A binder to this site on bacterial D-aminoacyl-tRNA deacylase faces a mixed chemical problem: a strand offers backbone hydrogen bonds, while its side chains run from greasy to charged. All structures and outcomes here come from a computational model and, though plausible, are untested by experiment.

Target sequence: MKAVIQRVKEASVSVDGKIISQINQGLLVLACVEKGDDEKIVDWMADKIVNLRIFPDPEGKFNLSLKNINGEVLLVSNFTICGQLKKGTRPSFHLAEDPAQAEAILKSLAEKIKQKGINVKEGVFKAYMDIALINDGPVTIILEKSNQKP

Starting minibinder: GKTLFTMKYEAPKSAKDAHAVAFRTMRNVVGPLVAAKGDYELEIIYDPPERAAHANLILESPEAIRIMREEIEKAIAKAKKEGGSLVVEERPHN

In silico complex, binder last:
Amino acid sequence: MKAVIQRVKEASVSVDGKIISQINQGLLVLACVEKGDDEKIVDWMADKIVNLRIFPDPEGKFNLSLKNINGEVLLVSNFTICGQLKKGTRPSFHLAEDPAQAEAILKSLAEKIKQKGINVKEGVFKAYMDIALINDGPVTIILEKSNQKP
Amino acid sequence: GKTLFTMKYEAPKSAKDAHAVAFRTMRNVVGPLVAAKGDYELEIIYDPPERAAHANLILESPEAIRIMREEIEKAIAKAKKEGGSLVVEERPHN
Repeated sequence: MKAVIQRVKEASVSVDGKIISQINQGLLVLACVEKGDDEKIVDWMADKIVNLRIFPDPEGKFNLSLKNINGEVLLVSNFTICGQLKKGTRPSFHLAEDPAQAEAILKSLAEKIKQKGINVKEGVFKAYMDIALINDGPVTIILEKSNQKP
Repeated sequence: GKTLFTMKYEAPKSAKDAHAVAFRTMRNVVGPLVAAKGDYELEIIYDPPERAAHANLILESPEAIRIMREEIEKAIAKAKKEGGSLVVEERPHN
């Protein structure tokens, strides 16, 4: 599983000009489910997202997590994060999981984050989405955990 | 055995967009791992006050660890040549 995470003052997802999900302060999580992703990878990702110490304390040091600031998560499917550019400029997506399986795994991720006490909003799986955000920083995090077998 | 690589890249003072430079540089250091195949964990964080990216990379495959050591050596030299810095620590991970 690969995720690109951005610290935001606010973020929203719109489909066809209508806002369908939005958060205030927290994390925008763009995630790609890979082949071989399982519940152990989902557990790892959920734990990392919730416990990332990337919010400044009163001294300006990155010591605070989502829980400490009562932050939210906007979770968005983005299979293009799994794009591979080994040759040329055309990406390959052969590592990305099939859509139905990918949707189920992302729902499990959202549920595990919710179970940890974080409010989670979701995008629309496979929709064309307009994502609006205000970067808080910017602070960008990449999380990757591979379960790919030879 | 798992191996932890902890990495800090500081962008060159001349970089107009330290975030883009630091993030891209860190991704390029770890990019060869896709070819090595095997289980890995990667975390990359950009720190705006320091103009720096931090990465934690956990590897299990001896081939992936060997490839990473080679790429780290190249990346340290490249960072210095470009006016940035890359510092890497390697230790066992439990």

The binder pairs its second strand with that target strand and lays its first helix alongside. Each variant is made from the current lead, initially this design, and compared with it. Residues belong to the binder unless labelled as the target's.

## Positions 37 and 40

What does p.Lys37Leu/p.Tyr40Asp, in a loop and the second strand, do?

Result: The variant is predicted to bind worse and is dropped. Lys37 has no lasting contact, but Tyr40 lies against target Glu144 and Ser146 and hydrogen-bonds to both. The variant cannot be placed reliably, so repulsion between Asp40 and target Glu144 is only a possibility.

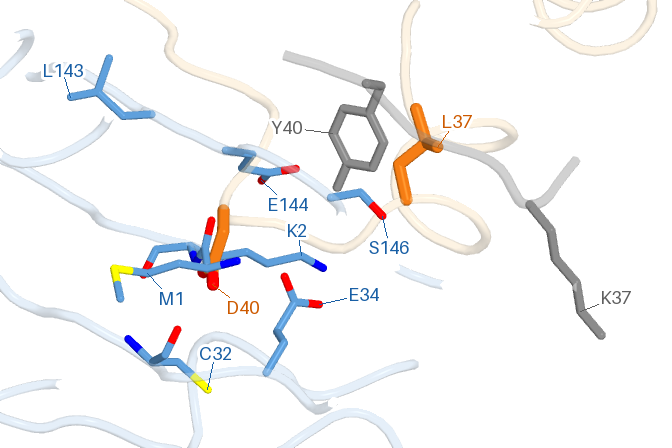
p.Lys37Leu/p.Tyr40Asp overlaid on the earlier pose near target Glu144 and Ser146, with old side chains gray, new ones orange and target residues blue. These views use one predicted model apiece and draw its polar contacts as dashes; the text goes by what most predictions agree on, which may be fewer bonds.

## Positions 23 and 37

How does p.Phe23Leu/p.Lys37Ala, in the first helix and following loop, fare?

Result: It is predicted to bind far better and becomes the current lead. Phe23 rests on target Ile142, whereas Leu23 meets target Thr140; Ala37 just grazes target Pro150. The smaller leucine may seat the helix more comfortably, though neither replacement is tested alone.

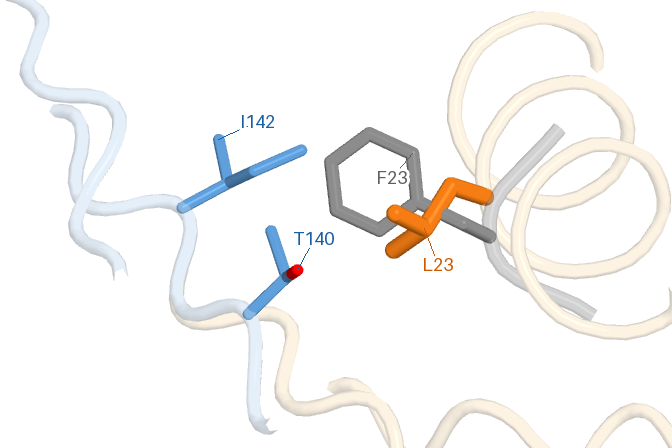
p.Phe23Leu beside target Thr140 and Ile142.

## Positions 23 and 41

What follows from p.Leu23Phe/p.Glu41Asn, in helix and strand?

Result: Predicted binding is far worse, so the current lead stands. No dependable pose emerges. Probably it is costly to give up Leu23 on target Thr140, or Glu41, which hydrogen-bonds to target Trp44 and forms a salt bridge with target Lys145, or both.

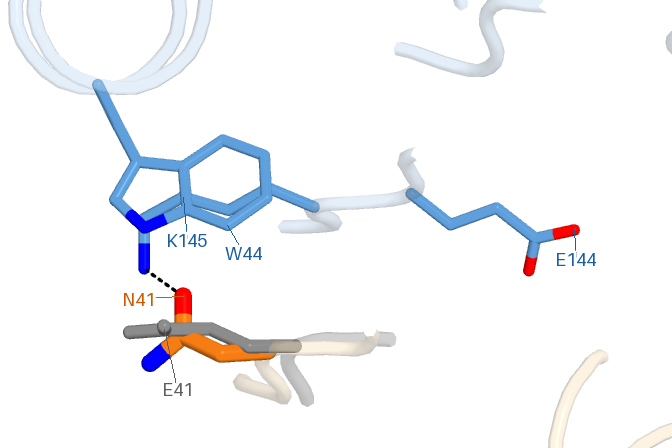
p.Glu41Asn with target Trp44 and Lys145.

## Positions 27 and 41

What if helix and strand instead carry p.Arg27Lys/p.Glu41Arg?

Result: This pair is predicted to bind far worse and is discarded. Arg27 touches target Ile142 and pairs with target Glu144, and lysine preserves its charge. Arg41 reverses a charge beside target Lys145, suggesting repulsion, but the variant's placement is too uncertain to tell.

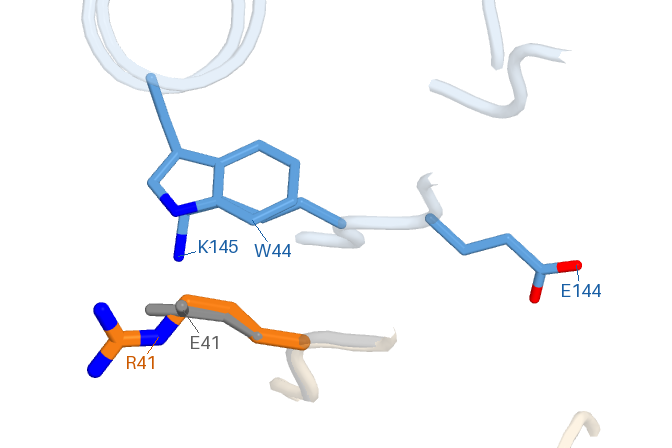
p.Glu41Arg near target Trp44 and Lys145.

## Positions 36 and 45

How does p.Ala36Leu/p.Ile45Val, at the helix end and in the strand, compare?

Result: Binding is predicted to be worse, and neither replacement is kept. Either residue at 36 only brushes target Pro150. Ile45 spans target Ile54 and Ile141, while valine, one carbon smaller, reaches only the latter, probably burying less hydrophobic surface.

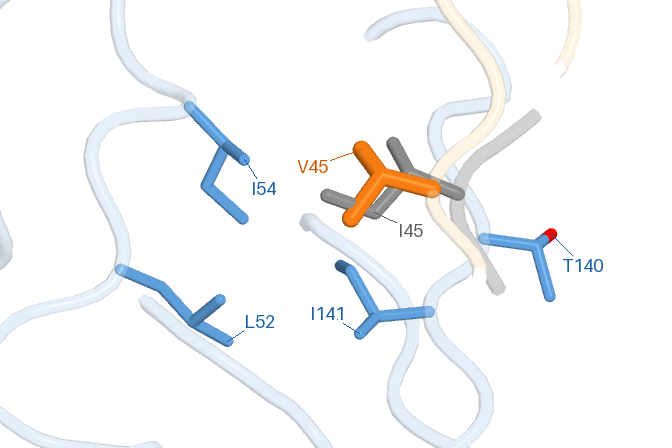
p.Ile45Val with target Ile54 and Ile141.

## Position 33

Does p.Leu33Ala in the first helix matter?

Result: The variant is predicted to bind better and takes over as the current lead. Neither leucine nor alanine touches the target steadily, so the contacts leave this gain unexplained.

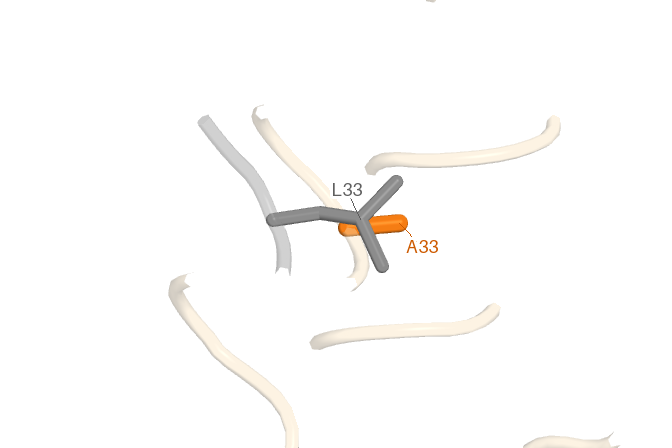
p.Leu33Ala, with no target residue near enough to draw.

## Positions 42 and 48

What comes of p.Leu42Ile/p.Pro48Ser, in the strand and the loop beyond?

Result: Predicted to bind far worse, it is set aside. Ile42 retains leucine's backbone bond and packing with target Glu144. Ser48 trades proline's contacts with target Gly137 and Val139 for target Pro138, and His19 leaves target Thr140. A looser loop could contribute, as could isoleucine's different branching.

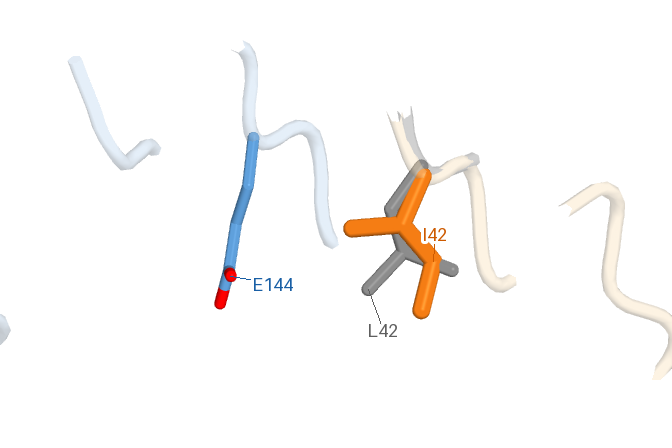
p.Leu42Ile beside target Glu144.

## Positions 40 and 44

How does the strand respond to p.Tyr40His/p.Ile44Met?

Result: The design is predicted to bind far worse, and both replacements are dropped. His40 keeps the hydrogen bonds but loses tyrosine's packing against target Glu144 and Ser146. Met44 contacts target Ile142 as isoleucine does, while His19 parts from target Thr140. Lost packing is a plausible cause.

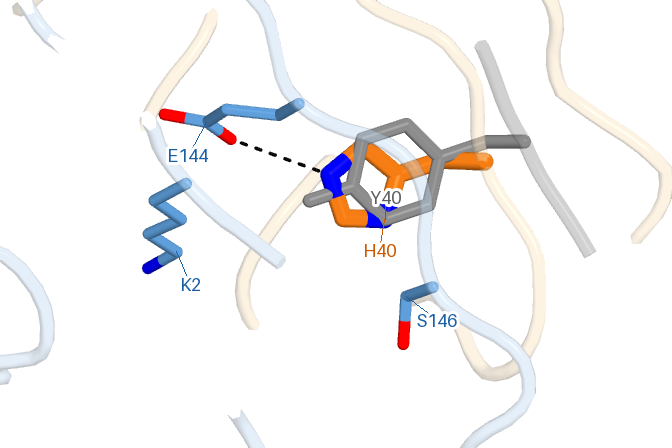
p.Tyr40His with target Lys2, Glu144 and Ser146.

## Arginine at 40

What about p.Tyr40Arg alone?

Result: Far worse binding is predicted, so tyrosine stays. Arginine forms salt bridges with target Glu34 and Glu144 and a hydrogen bond to the target Gln148 backbone. However, it stops packing against target Glu144 and approaches the positive target Lys2, costs that apparently outweigh the new bonds.

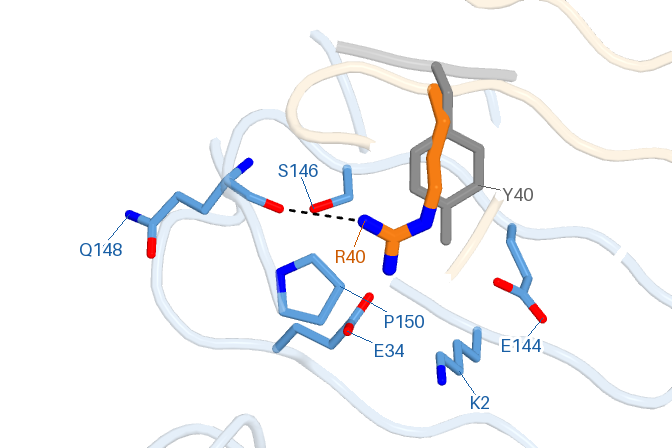
p.Tyr40Arg among target Lys2, Glu34, Glu144 and Gln148.

## Positions 35 and 37

What does p.Ala35Tyr/p.Ala37Glu do where the helix meets the loop?

Result: It is predicted to bind worse, and both alanines remain. Tyr35 gains packing and a hydrogen bond with target Lys86, while Glu37, like alanine, only skims target Gln148 and Pro150. These contacts do not account for the decline.

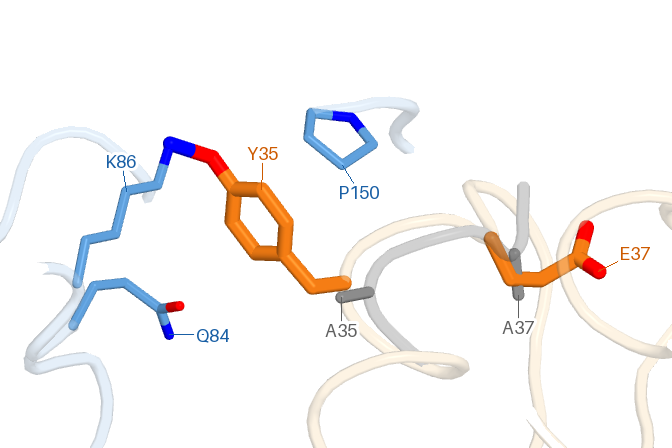
p.Ala35Tyr/p.Ala37Glu near target Gln84, Lys86 and Pro150.

## Position 35

And p.Ala35Ser, which adds a hydroxyl to the helix?

Result: Predicted binding is about the same, and the current lead keeps alanine. Only a glancing touch on target Pro150 disappears, which suggests that it contributes little.

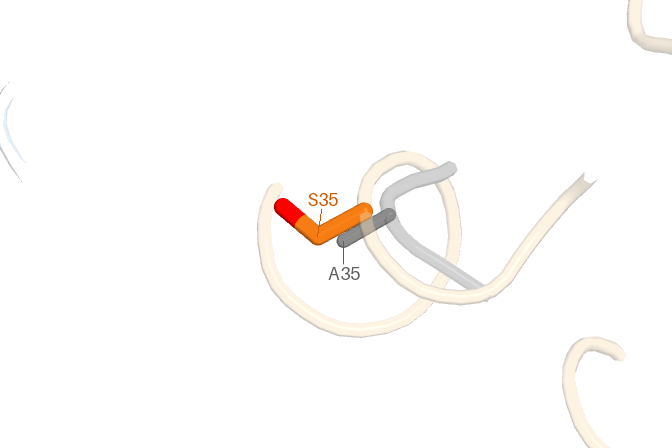
p.Ala35Ser, with no target residue within drawing range.

## Position 38

What happens when p.Gly38Pro stiffens the loop before the strand?

Result: The variant is predicted to bind about equally well and is not adopted. Glycine lightly touches target residues 146 to 149, while proline makes a backbone hydrogen bond with target Gln148, without evident benefit.

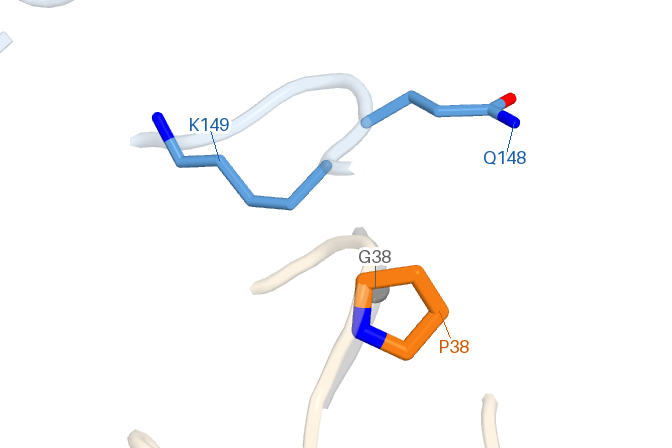
p.Gly38Pro beside target Gln148 and Lys149.

## Positions 38 and 41

How do loop and strand take p.Gly38Leu/p.Glu41Asn?

Result: Binding is predicted to be far worse, leaving the current lead unchanged. Leu38, like glycine, makes only faint contact. Asn41 still lies against target Trp44 and Lys145, but loses the hydrogen bond to the tryptophan and swaps the salt bridge for a hydrogen bond. The missing charge may matter, though leucine could also strain the loop.

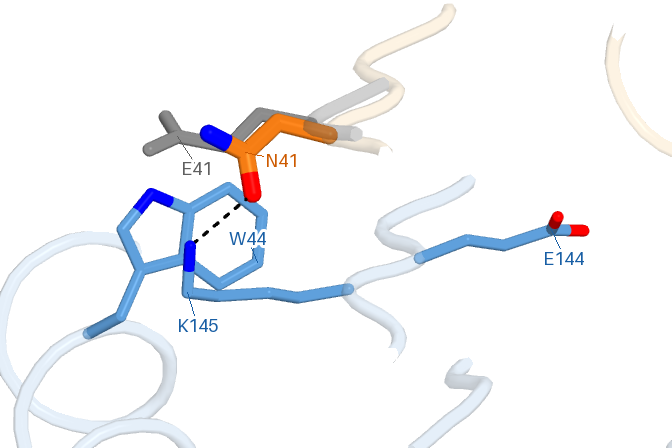
p.Glu41Asn alongside target Trp44, Glu144 and Lys145.

## Position 43

What is the effect of p.Glu43Gly in mid-strand?

Result: It is predicted to bind far worse, so glutamate is retained. Glu43 pairs with target Lys48 and rests on target Leu143. Glycine loses the salt bridge and nearly all the packing, and its flexibility probably unsettles the strand too.

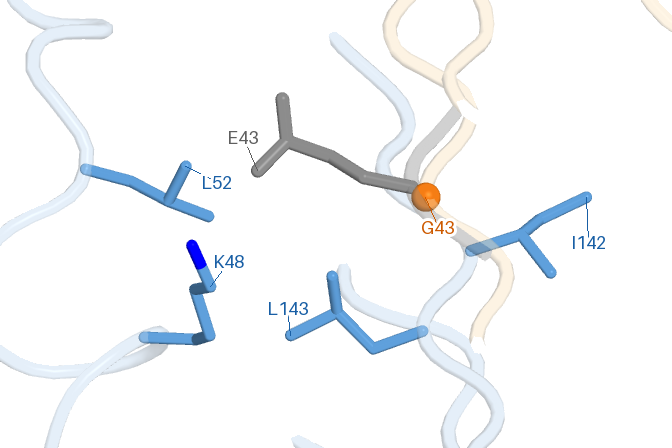
p.Glu43Gly with target Lys48 and Leu143.

## Isoleucine at 40

Where does the strand replacement p.Tyr40Ile rank?

Result: Predicted binding is far worse, and it is not kept. The backbone bond to target Ser146 survives, but tyrosine's packing and its hydrogen bond to target Glu144 vanish. A hydrophobic, strand-friendly side chain seems insufficient here.

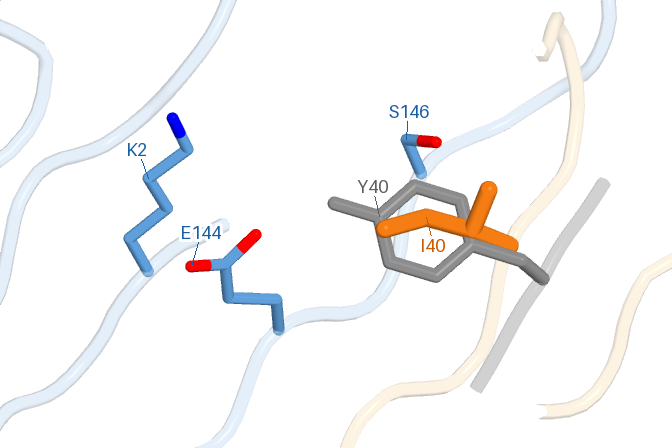
p.Tyr40Ile near target Glu144 and Ser146.

## Positions 27 and 49

What does p.Arg27Lys/p.Pro49Asn do in the helix and the loop after the strand?

Result: This variant is predicted to bind better and becomes the current lead. Lys27 keeps the contact with target Ile142 and makes a salt bridge to target Glu144, which arginine shows in earlier designs but not in the immediate parent. Asn49 grazes target Gly60, where proline has no steady contact, and Pro48 gains target Pro138. Either replacement could be responsible.

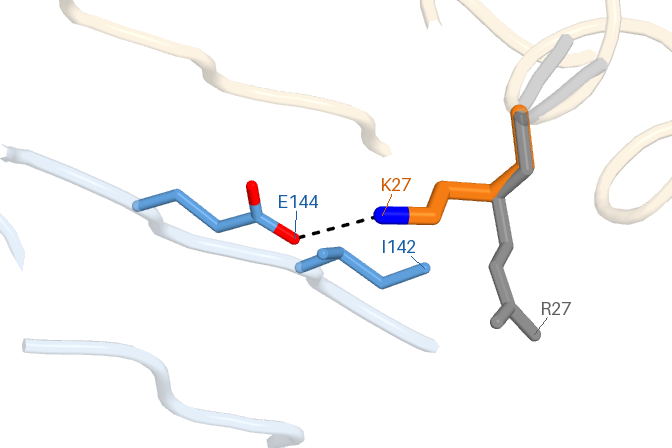
p.Arg27Lys with target Ile142 and Glu144.

## Positions 27 and 34

How does the helix pair p.Lys27Asn/p.Val34Trp perform?

Result: It is predicted to bind far worse and is discarded. Short, neutral Asn27 loses the salt bridge and most contact with target Ile142. Val34 hardly reaches target Glu144, whereas Trp34 leans on target Gln84, and Asp39 gains a hydrogen bond to the target Gln148 backbone. The losses at 27 may dominate, or tryptophan may be too bulky.

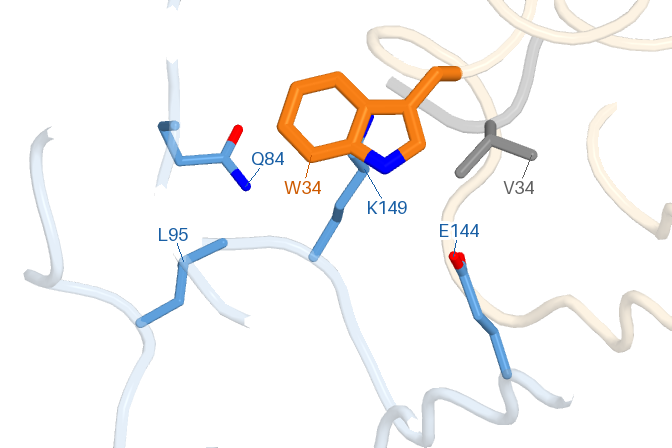
p.Val34Trp near target Gln84 and Glu144.

## The overall lead

The best design carries p.Phe23Leu/p.Arg27Lys/p.Leu33Ala/p.Lys37Ala/p.Pro49Asn. It is predicted to bind far better than the start, with a confidently modelled interface.

Final sequence: GKTLFTMKYEAPKSAKDAHAVALRTMKNVVGPAVAAAGDYELEIIYDPNERAAHANLILESPEAIRIMREEIEKAIAKAKKEGGSLVVEERPHN

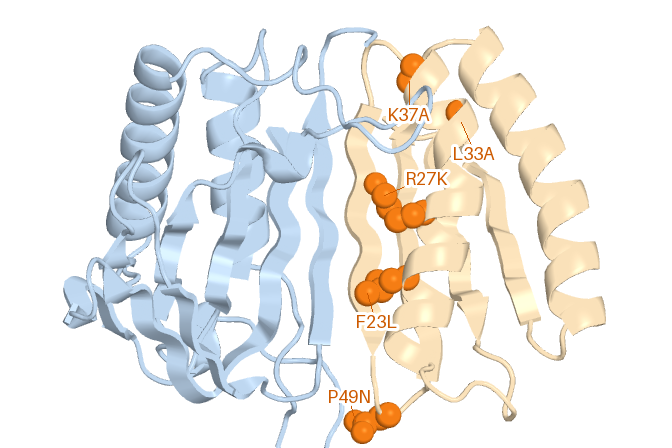
The final complex, with the target pale blue, the binder pale orange and side chains that differ from the start as orange spheres.

## What does this target want from a binder?

The predictions favor a strand whose positions 40, 42, 44 and 46 make backbone hydrogen bonds with target Ser146, Glu144, Ile142 and Thr140. Along it, they favor tyrosine at 40 for both packing and hydrogen bonding, glutamates at 41 and 43 facing target Lys145 and Lys48, and hydrophobic Leu42, Ile44 and Ile45, followed by Pro48 in the loop.

On the helix, the preferred design sets His19 and Leu23 against target Thr140, a long positive side chain at 27 by target Ile142 and Glu144, and alanine at 33. Evidence is most direct for positions 33, 40 and 43, where single replacements shift the outcome.

The predictions argue against replacing Tyr40, removing either glutamate's charge or shortening Ile45. No variant with added bulk at positions 34 to 38 improves predicted binding, even when it makes new contacts.